# Designing a minibinder for an archaeal YbaK domain

A methionine on a short helix sits amid the charged and polar residues of this site. The target is a YbaK/aminoacyl-tRNA synthetase-associated domain-containing protein from a Candidatus Bathyarchaeota archaeon, and the binder has 63 residues. Every structure and outcome here is a computed prediction, untested by experiment.

Target sequence: MGWSEAWSPMPKNWIEHTKQLIERHGIDAQILEHKDWGKESQTVAKALGVPVANILKALLCFSDGEPLLAMILGDDRLELGKLEMLLHADVRLGRAKELKSLGFTVGGIPAIGSGLRTFVDTKVLQKEFVIGSAGSPYVGIRLKPSDLVKLNGAIVADLAK

Starting binder: MLNEFEATEEIKKKYPEPGEENVEGFRKEIIEFLKENGVSEEEIPKIAKFMVRKYKKWLKAKQ

Modelled complex:
């Protein structure tokens, strides 16, 4: 497993990194704290009083040994086959141990600022806003999908079942 | 959009059984799809090889 150390330094505090990106880029975004563990989209949706369809899931995947993120709505499921056809390469979900070795917390993959190659599902762009993680399962970020795509340099594609 | 996933799923249904004839039928239809969608002649063999491999894996998993 040789993916992480060859690129940019990992932030020491993902929440502070997220806040810095909001300020630096001047995006219309809000940091949202909640007490419930944000591992599950329905739990976060209930805690914040928003539809689960506005929750953004970030899923760690691997292709040819390289990590990437697939981002879909909270009420959708990732269709790995769609991502594989886009890349013409095998793709698998990352394991919790691999997520942690990259410096992420389960349920806390930051919506912006990870530095990973990122793919965003087309349905995400249909929302006026989405709520993803700010790098902790207890801290979210509400932002426009256009800013999500821009800040990640994301490729938009059909990814959901 | 190229929509390779949906095309692959439809073609798999035409060739649901193991066997060299079905693999060749799948390969031929995949190549036609790629040509019709403007994929370069240079890239078609590589992409088709990948798609055929996934099809064979799918056939094996059904058993």
């Amino acid at each position: 497993m040789g993916w992480s150390e060859a690129w940019s330094p990992m932030p020491k505090n993902w929440i502070e990194h997220t806040k810095q990106l909001i300020e630096r880029h001047g995006i219309d975004a809000q940091i949202l704290e909640h007490k419930d563990w944000g591992k599950e989209s329905q739990t976060v949706a209930k805690a914040l009083g928003v539809p689960v369809a506005n929750i953004l899931k970030a899923l760690l995947c691997f292709s040819d040994g390289e990590p990437l993120l697939a981002m879909i709505l909270g009420d959708d499921r990732l269709e790995l086959g769609k991502l594989e056809m886009l890349l013409h390469a095998d793709v698998r979900l990352g394991r919790a141990k691999e997520l942690k070795s990259l410096g992420f917390t389960v349920g806390g993959i930051p919506a912006i600022g990870s530095g990973l190659r990122t793919f965003v599902d087309t349905k995400v762009l249909q929302k006026e806003f989405v709520i993803g993680s700010a790098g902790s399962p207890y801290v979210g970020i509400r932002l426009k999908p256009s800013d999500l795509v821009k800040l990640n340099g994301a490729i938009v594609a059909d990814l959901a079942k | 959009m190229l929509n390779e996933f949906e095309a692959t799923e439809e073609i798999k249904k035409k060739y649901p059984e193991p066997g060299e004839e079905n693999v060749e039928g799948f390969r031929k239809e995949i190549i036609e799809f790629l040509k019709e969608n403007g994929v370069s002649e240079e890239e078609i063999p590589k992409i088709a090889k990948f798609m055929v491999r996934k099809y064979k894996k799918w056939l094996k998993a059904k058993q």

The target's Gly81, Lys82, Glu84 and Met85 are helical, while Glu79, His88, Ala89 and Asp90 lie in loops. The binder meets them with Glu4 and Phe5 from helix 1, and Ile47, Phe50, Met51, Arg53 and Lys54 from helix 3. Mutations always refer to the binder, and each mutant is built on and compared with the incumbent, the best design so far.

## The aromatic contacts and their neighbours

Does F5H+I47R compromise binding? Yes, predicted binding is severely compromised. Phe5 lies against the target's Glu79, Gly81, Lys82 and Met85, and Ile47 against His88, but the mutant cannot be placed reliably. Making both nonpolar contacts polar may be the cause.

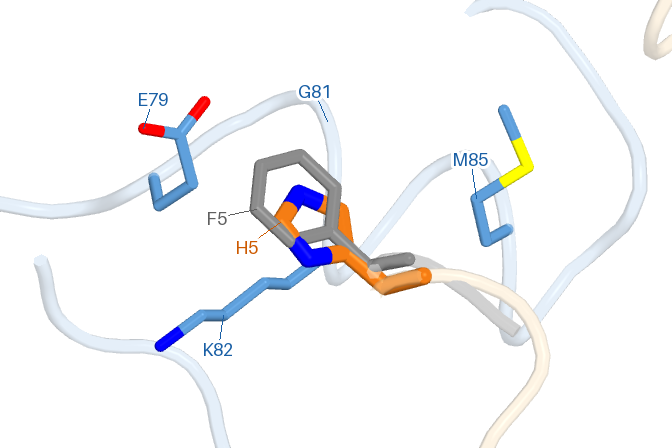
F5H beside the target's Glu79, Gly81, Lys82 and Met85, with the old side chain gray, the new one orange and target residues blue. Only one of the repeated predictions is pictured each time, with dashes for its possible hydrogen bonds; the text follows the consensus of the predictions, so the two can differ.

Does E4R+F5Y+F50A hurt binding? Yes, it is predicted to hurt badly, leaving no dependable pose. Glu4 touches the target's Met85 and hydrogen-bonds to His88, while Phe50 covers Glu84, Met85, His88 and Ala89. Alanine cannot fill a ring's space, though the charge reversal at position 4 or the hydroxyl at position 5 could also matter.

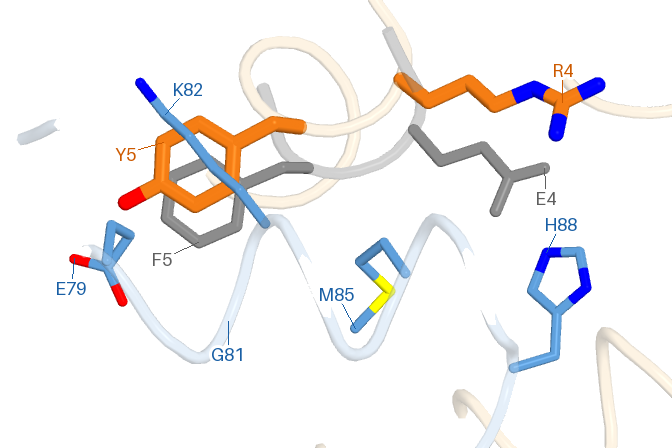
E4R and F5Y overlaid on the incumbent's pose, near the target's Lys82, Met85 and His88.

What would you expect F50Y+R53E to do to binding strength? It is predicted to weaken it greatly, and no convincing complex emerges. Arg53 forms a salt bridge with the target's Asp90, which glutamate would tend to repel. Tyrosine also adds a hydroxyl where Phe50 may have little room.

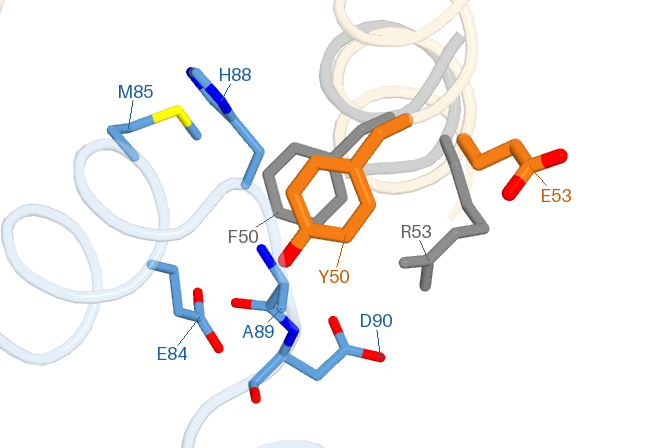
F50Y and R53E overlaid on the incumbent's pose, near the target's Glu84, His88 and Asp90.

Is M1L+F50L+M51L worth synthesizing, if predicted binding strength is the guide? No, it is predicted to bind far worse, with an uncertain pose. The binder's Met1 has no lasting target contact, but Phe50 and Met51 both touch Met85. The leucines preserve hydrophobicity, so shape may matter too: they match neither a flat ring nor an unbranched chain.

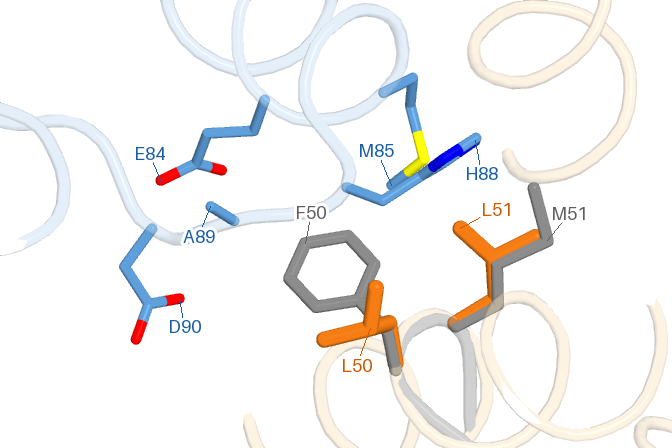
F50L and M51L overlaid on the incumbent's pose, near the target's Glu84, Met85 and His88.

## The two helices flanking Met85

Can E4N+T8F out-bind the incumbent? Yes, it is predicted to, and it becomes the new incumbent. Asn4 keeps Glu4's contact with the target's Met85 but loses its contacts with His88, including the hydrogen bond. Further along helix 1, Thr8 only grazes Met85, whereas Phe8 rests against it. Better burial of the methionine is a plausible reason, although the two mutations are not separated.

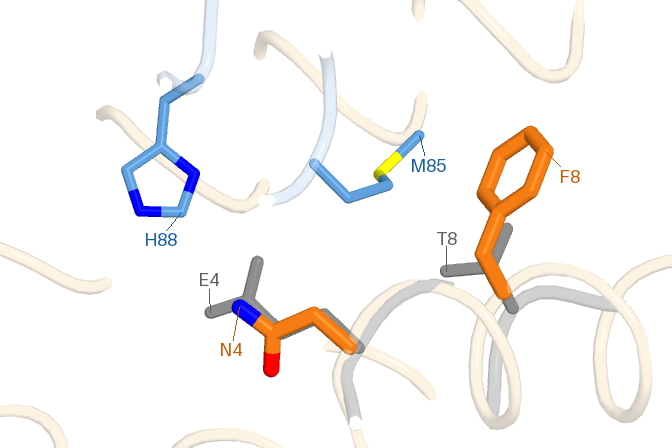
E4N and T8F beside the target's Met85 and His88.

Would F50M+M51W+R53K hurt how the binder sticks? Yes, it is predicted to hurt greatly, and the pose becomes unreliable. The mutant gives up the Phe50 ring, which now also reaches the target's Asp90, and puts bulky tryptophan where Met51 meets Met85. These seem likelier causes than Lys53, which keeps the positive charge.

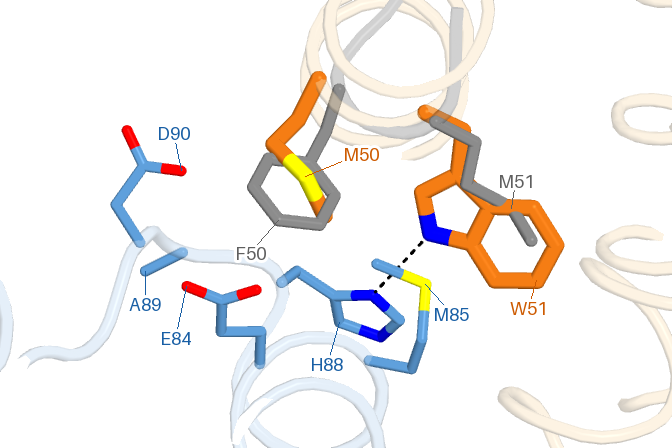
F50M and M51W beside the target's Glu84, Met85, His88 and Asp90.

Does N4G+F5E+R53K compromise binding? Yes, predicted binding falls sharply, with no trustworthy placement. Glycine removes Asn4's side chain from the target's Met85 and may loosen helix 1. Glutamate replaces the Phe5 ring with a negative charge near the target's Glu79, probably a poor match. Lys53 is again the mildest change.

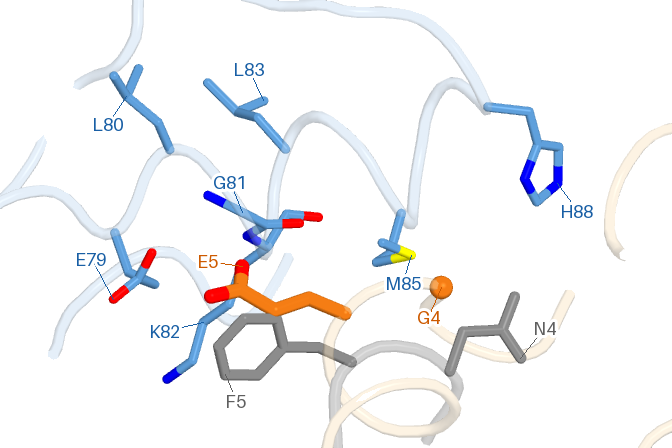
F5E and N4G overlaid on the incumbent's pose, near the target's Glu79, Lys82, Met85 and His88.

Does N4E+F5W+F8S hurt binding? No, predicted binding is essentially unchanged, and the incumbent stays. Trp5 touches the same target residues as Phe5, so a larger ring can fit. Position 4 trades its Met85 contact for packing and a hydrogen bond with His88, while Ser8 only brushes Met85. Gains and losses may cancel.

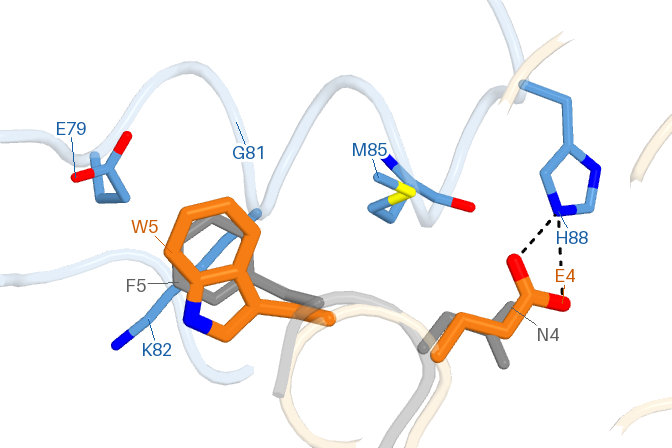
F5W and N4E beside the target's Glu79, Lys82, Met85 and His88.

## Helix 3 and the acidic edge

What would you expect K49D+R53K+K54Q to do to binding strength? The prediction is that it weakens it. Lys54 forms salt bridges with the target's Glu84 and Asp90, whereas Gln54 offers only a hydrogen bond to Glu84, though both touch Met85. Lys53 keeps its bridge to Asp90, the binder's Lys57 gains one, and position 49 stays off the interface. The new bridge apparently cannot offset the loss of positive charge facing these acids.

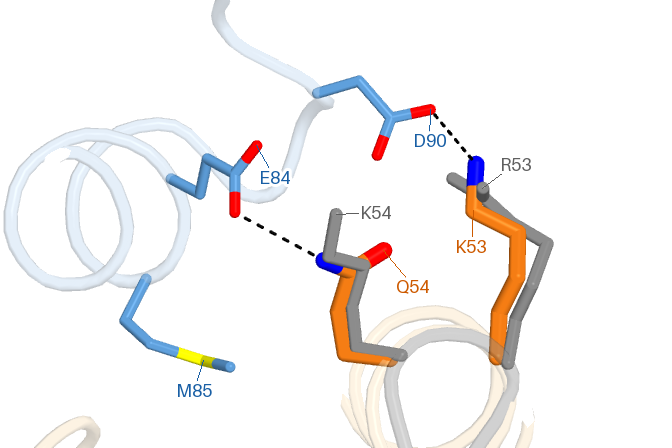
K54Q and R53K beside the target's Glu84, Met85 and Asp90.

Is K46R+M51A+R53K worth synthesizing, judging by its computed affinity? No, it is predicted to bind worse. Ala51 loses Met51's contact with the target's Met85. Arg46 gains only a glancing touch on His88, and Lys53 preserves the Asp90 salt bridge. Reduced cover over Met85 is the likeliest explanation.

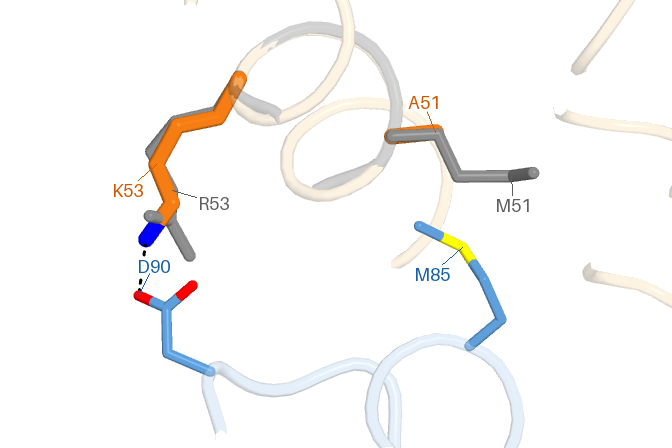
R53K and M51A beside the target's Met85 and Asp90.

## The surface from Glu79 to His88

Can F5Y+E9Q+I31T out-bind the incumbent? Yes, in the prediction it can, and all three mutations carry forward. Tyr5 lies against the target's Glu79, Gly81, Lys82 and Met85 just as Phe5 does. Position 9 in helix 1 and position 31 in helix 2 make no steady target contact before or after, so contacts do not explain the gain. Tyr5 is evidently acceptable here, which suggests that E4R+F5Y+F50A suffers from its other mutations.

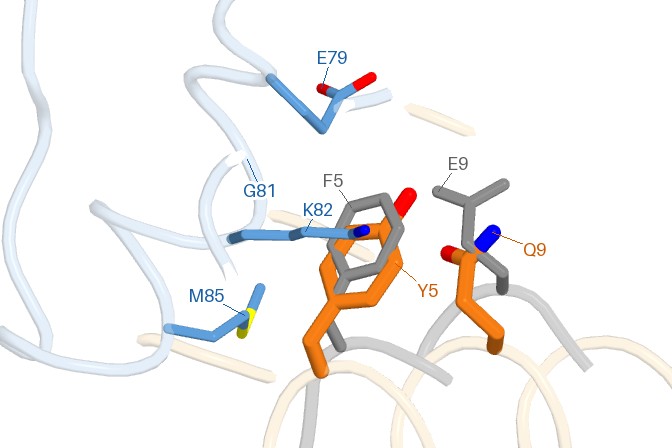
F5Y and E9Q, with the target's Glu79, Gly81, Lys82 and Met85.

Would F8W+F50L hurt how the binder sticks? Yes, a large loss is predicted, with no settled pose. Tryptophan may crowd the spot where Phe8 meets the target's Met85, and leucine probably covers less of the patch from Glu84 to Asp90. Leu50 also appears in M1L+F50L+M51L, which makes it the stronger suspect.

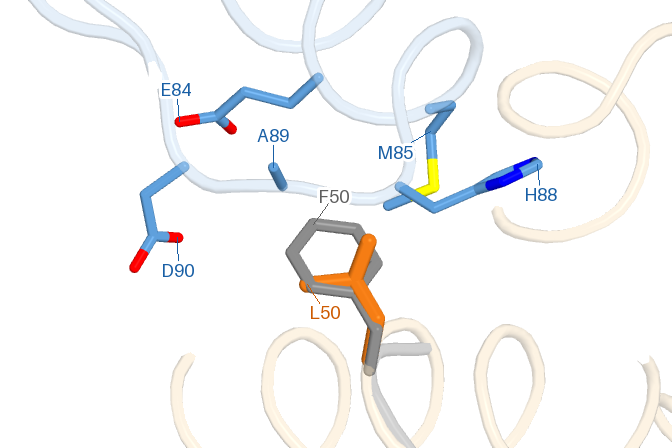
F50L overlaid on the incumbent's pose, near the target's Glu84, Met85, His88 and Asp90.

Does N4Y+I47V compromise binding? Yes, predicted binding is heavily compromised, although the complex still forms. In the current incumbent, Asn4 hydrogen-bonds to the target's His88, and Tyr4 replaces that bond with packing against Met85 and His88. Val47 still touches His88, with one carbon fewer than isoleucine. The lost bond or an altered fit may contribute, but the contacts hardly account for so large a drop.

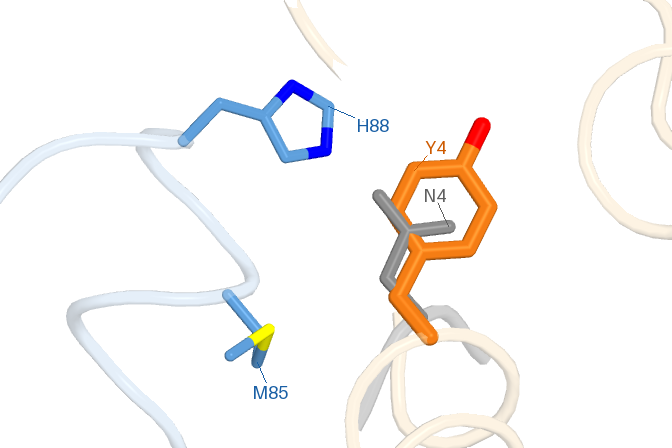
N4Y beside the target's Met85 and His88.

Does F8E+I47L hurt binding? Yes, it is predicted to hurt a great deal, and the binder's placement becomes doubtful. Glutamate puts a charge where Phe8 covers the target's nonpolar Met85, which is probably costlier than the neutral serine seen earlier. Leucine also shifts the branch point of the side chain touching His88, so either mutation could be responsible.

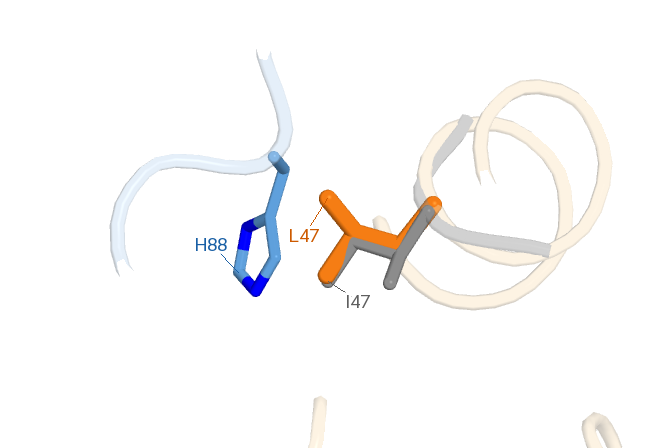
I47L overlaid on the incumbent's pose, near the target's His88.

## Asp90 and the binder's periphery

What would you expect M1K+N3T+R53K to do to binding strength? It is predicted to strengthen it, and this mutant takes over as incumbent. Lys53 bridges to the target's Asp90 as Arg53 does, while positions 1 and 3, in the binder's N-terminal loop, have no lasting target contact either way. The contacts leave the gain unexplained. Still, the earlier losses involving R53K now look more attributable to the mutations accompanying it.

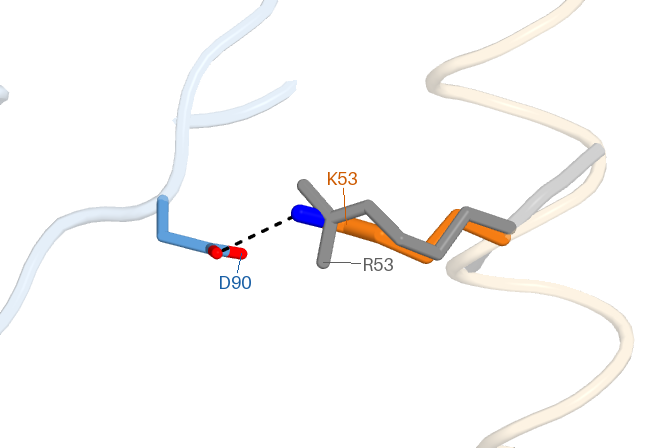
R53K beside the target's Asp90.

Is K13E+S40A+E42K worth synthesizing, going by its predicted affinity? Probably not, as predicted binding looks unchanged and the incumbent stays. Position 13 in helix 1 and loop positions 40 and 42 make no steady target contact before or after. The two charge reversals are presumably too remote to matter, or offset each other.

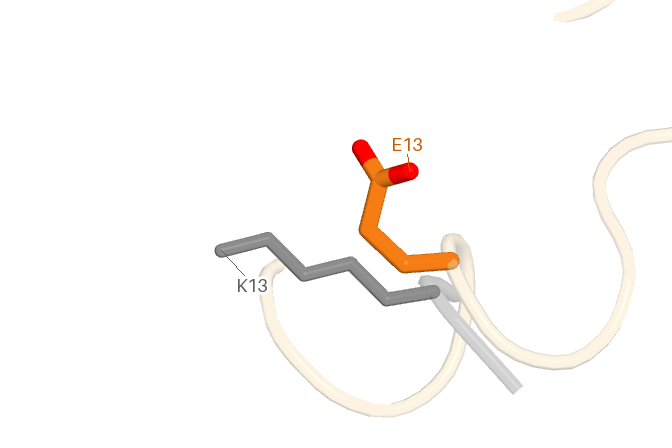
K13E, with no target residue near enough to be drawn.

## The complete interface

The best design overall is the M1K+N3T+R53K mutant, which also inherits E4N+T8F and F5Y+E9Q+I31T. It is predicted to bind far better than the starting design, with a confidently modelled interface.

Final binder: KLTNYEAFQEIKKKYPEPGEENVEGFRKEITEFLKENGVSEEEIPKIAKFMVKKYKKWLKAKQ

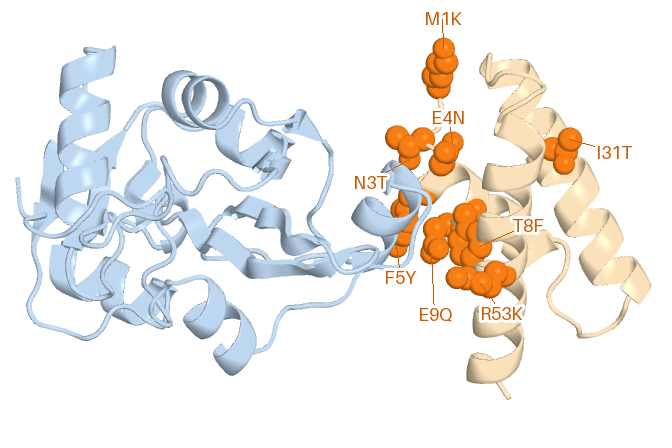
The final complex, with the target pale blue, the binder pale orange and side chains that differ from the start as orange spheres.

The predictions favor surrounding the target's Met85 with nonpolar surface from the binder's Tyr5, Phe8, Phe50 and Met51. Position 5 suits an aromatic ring, with phenylalanine, tyrosine and tryptophan all accommodated. Position 50 appears strictest, since every mutant replacing its phenylalanine loses a reliable pose. Ile47 against His88 also looks worth keeping, and asparagine or glutamate suits position 4. Because mutations always come in groups, these preferences are inferences.

At the acidic edge, the predictions favor positive side chains: lysine or arginine at position 53 for the target's Asp90, and lysine at position 54 for both Glu84 and Asp90. The binder's Glu6 ends up near the target's Asp158, a like-charge pairing that remains unexplored. The predictions argue against histidine at position 5, acids at positions 5, 8 or 53, tyrosine at position 4, shrinking Met51, neutralizing Lys54, and assuming that any hydrophobic residue can stand in for Phe50.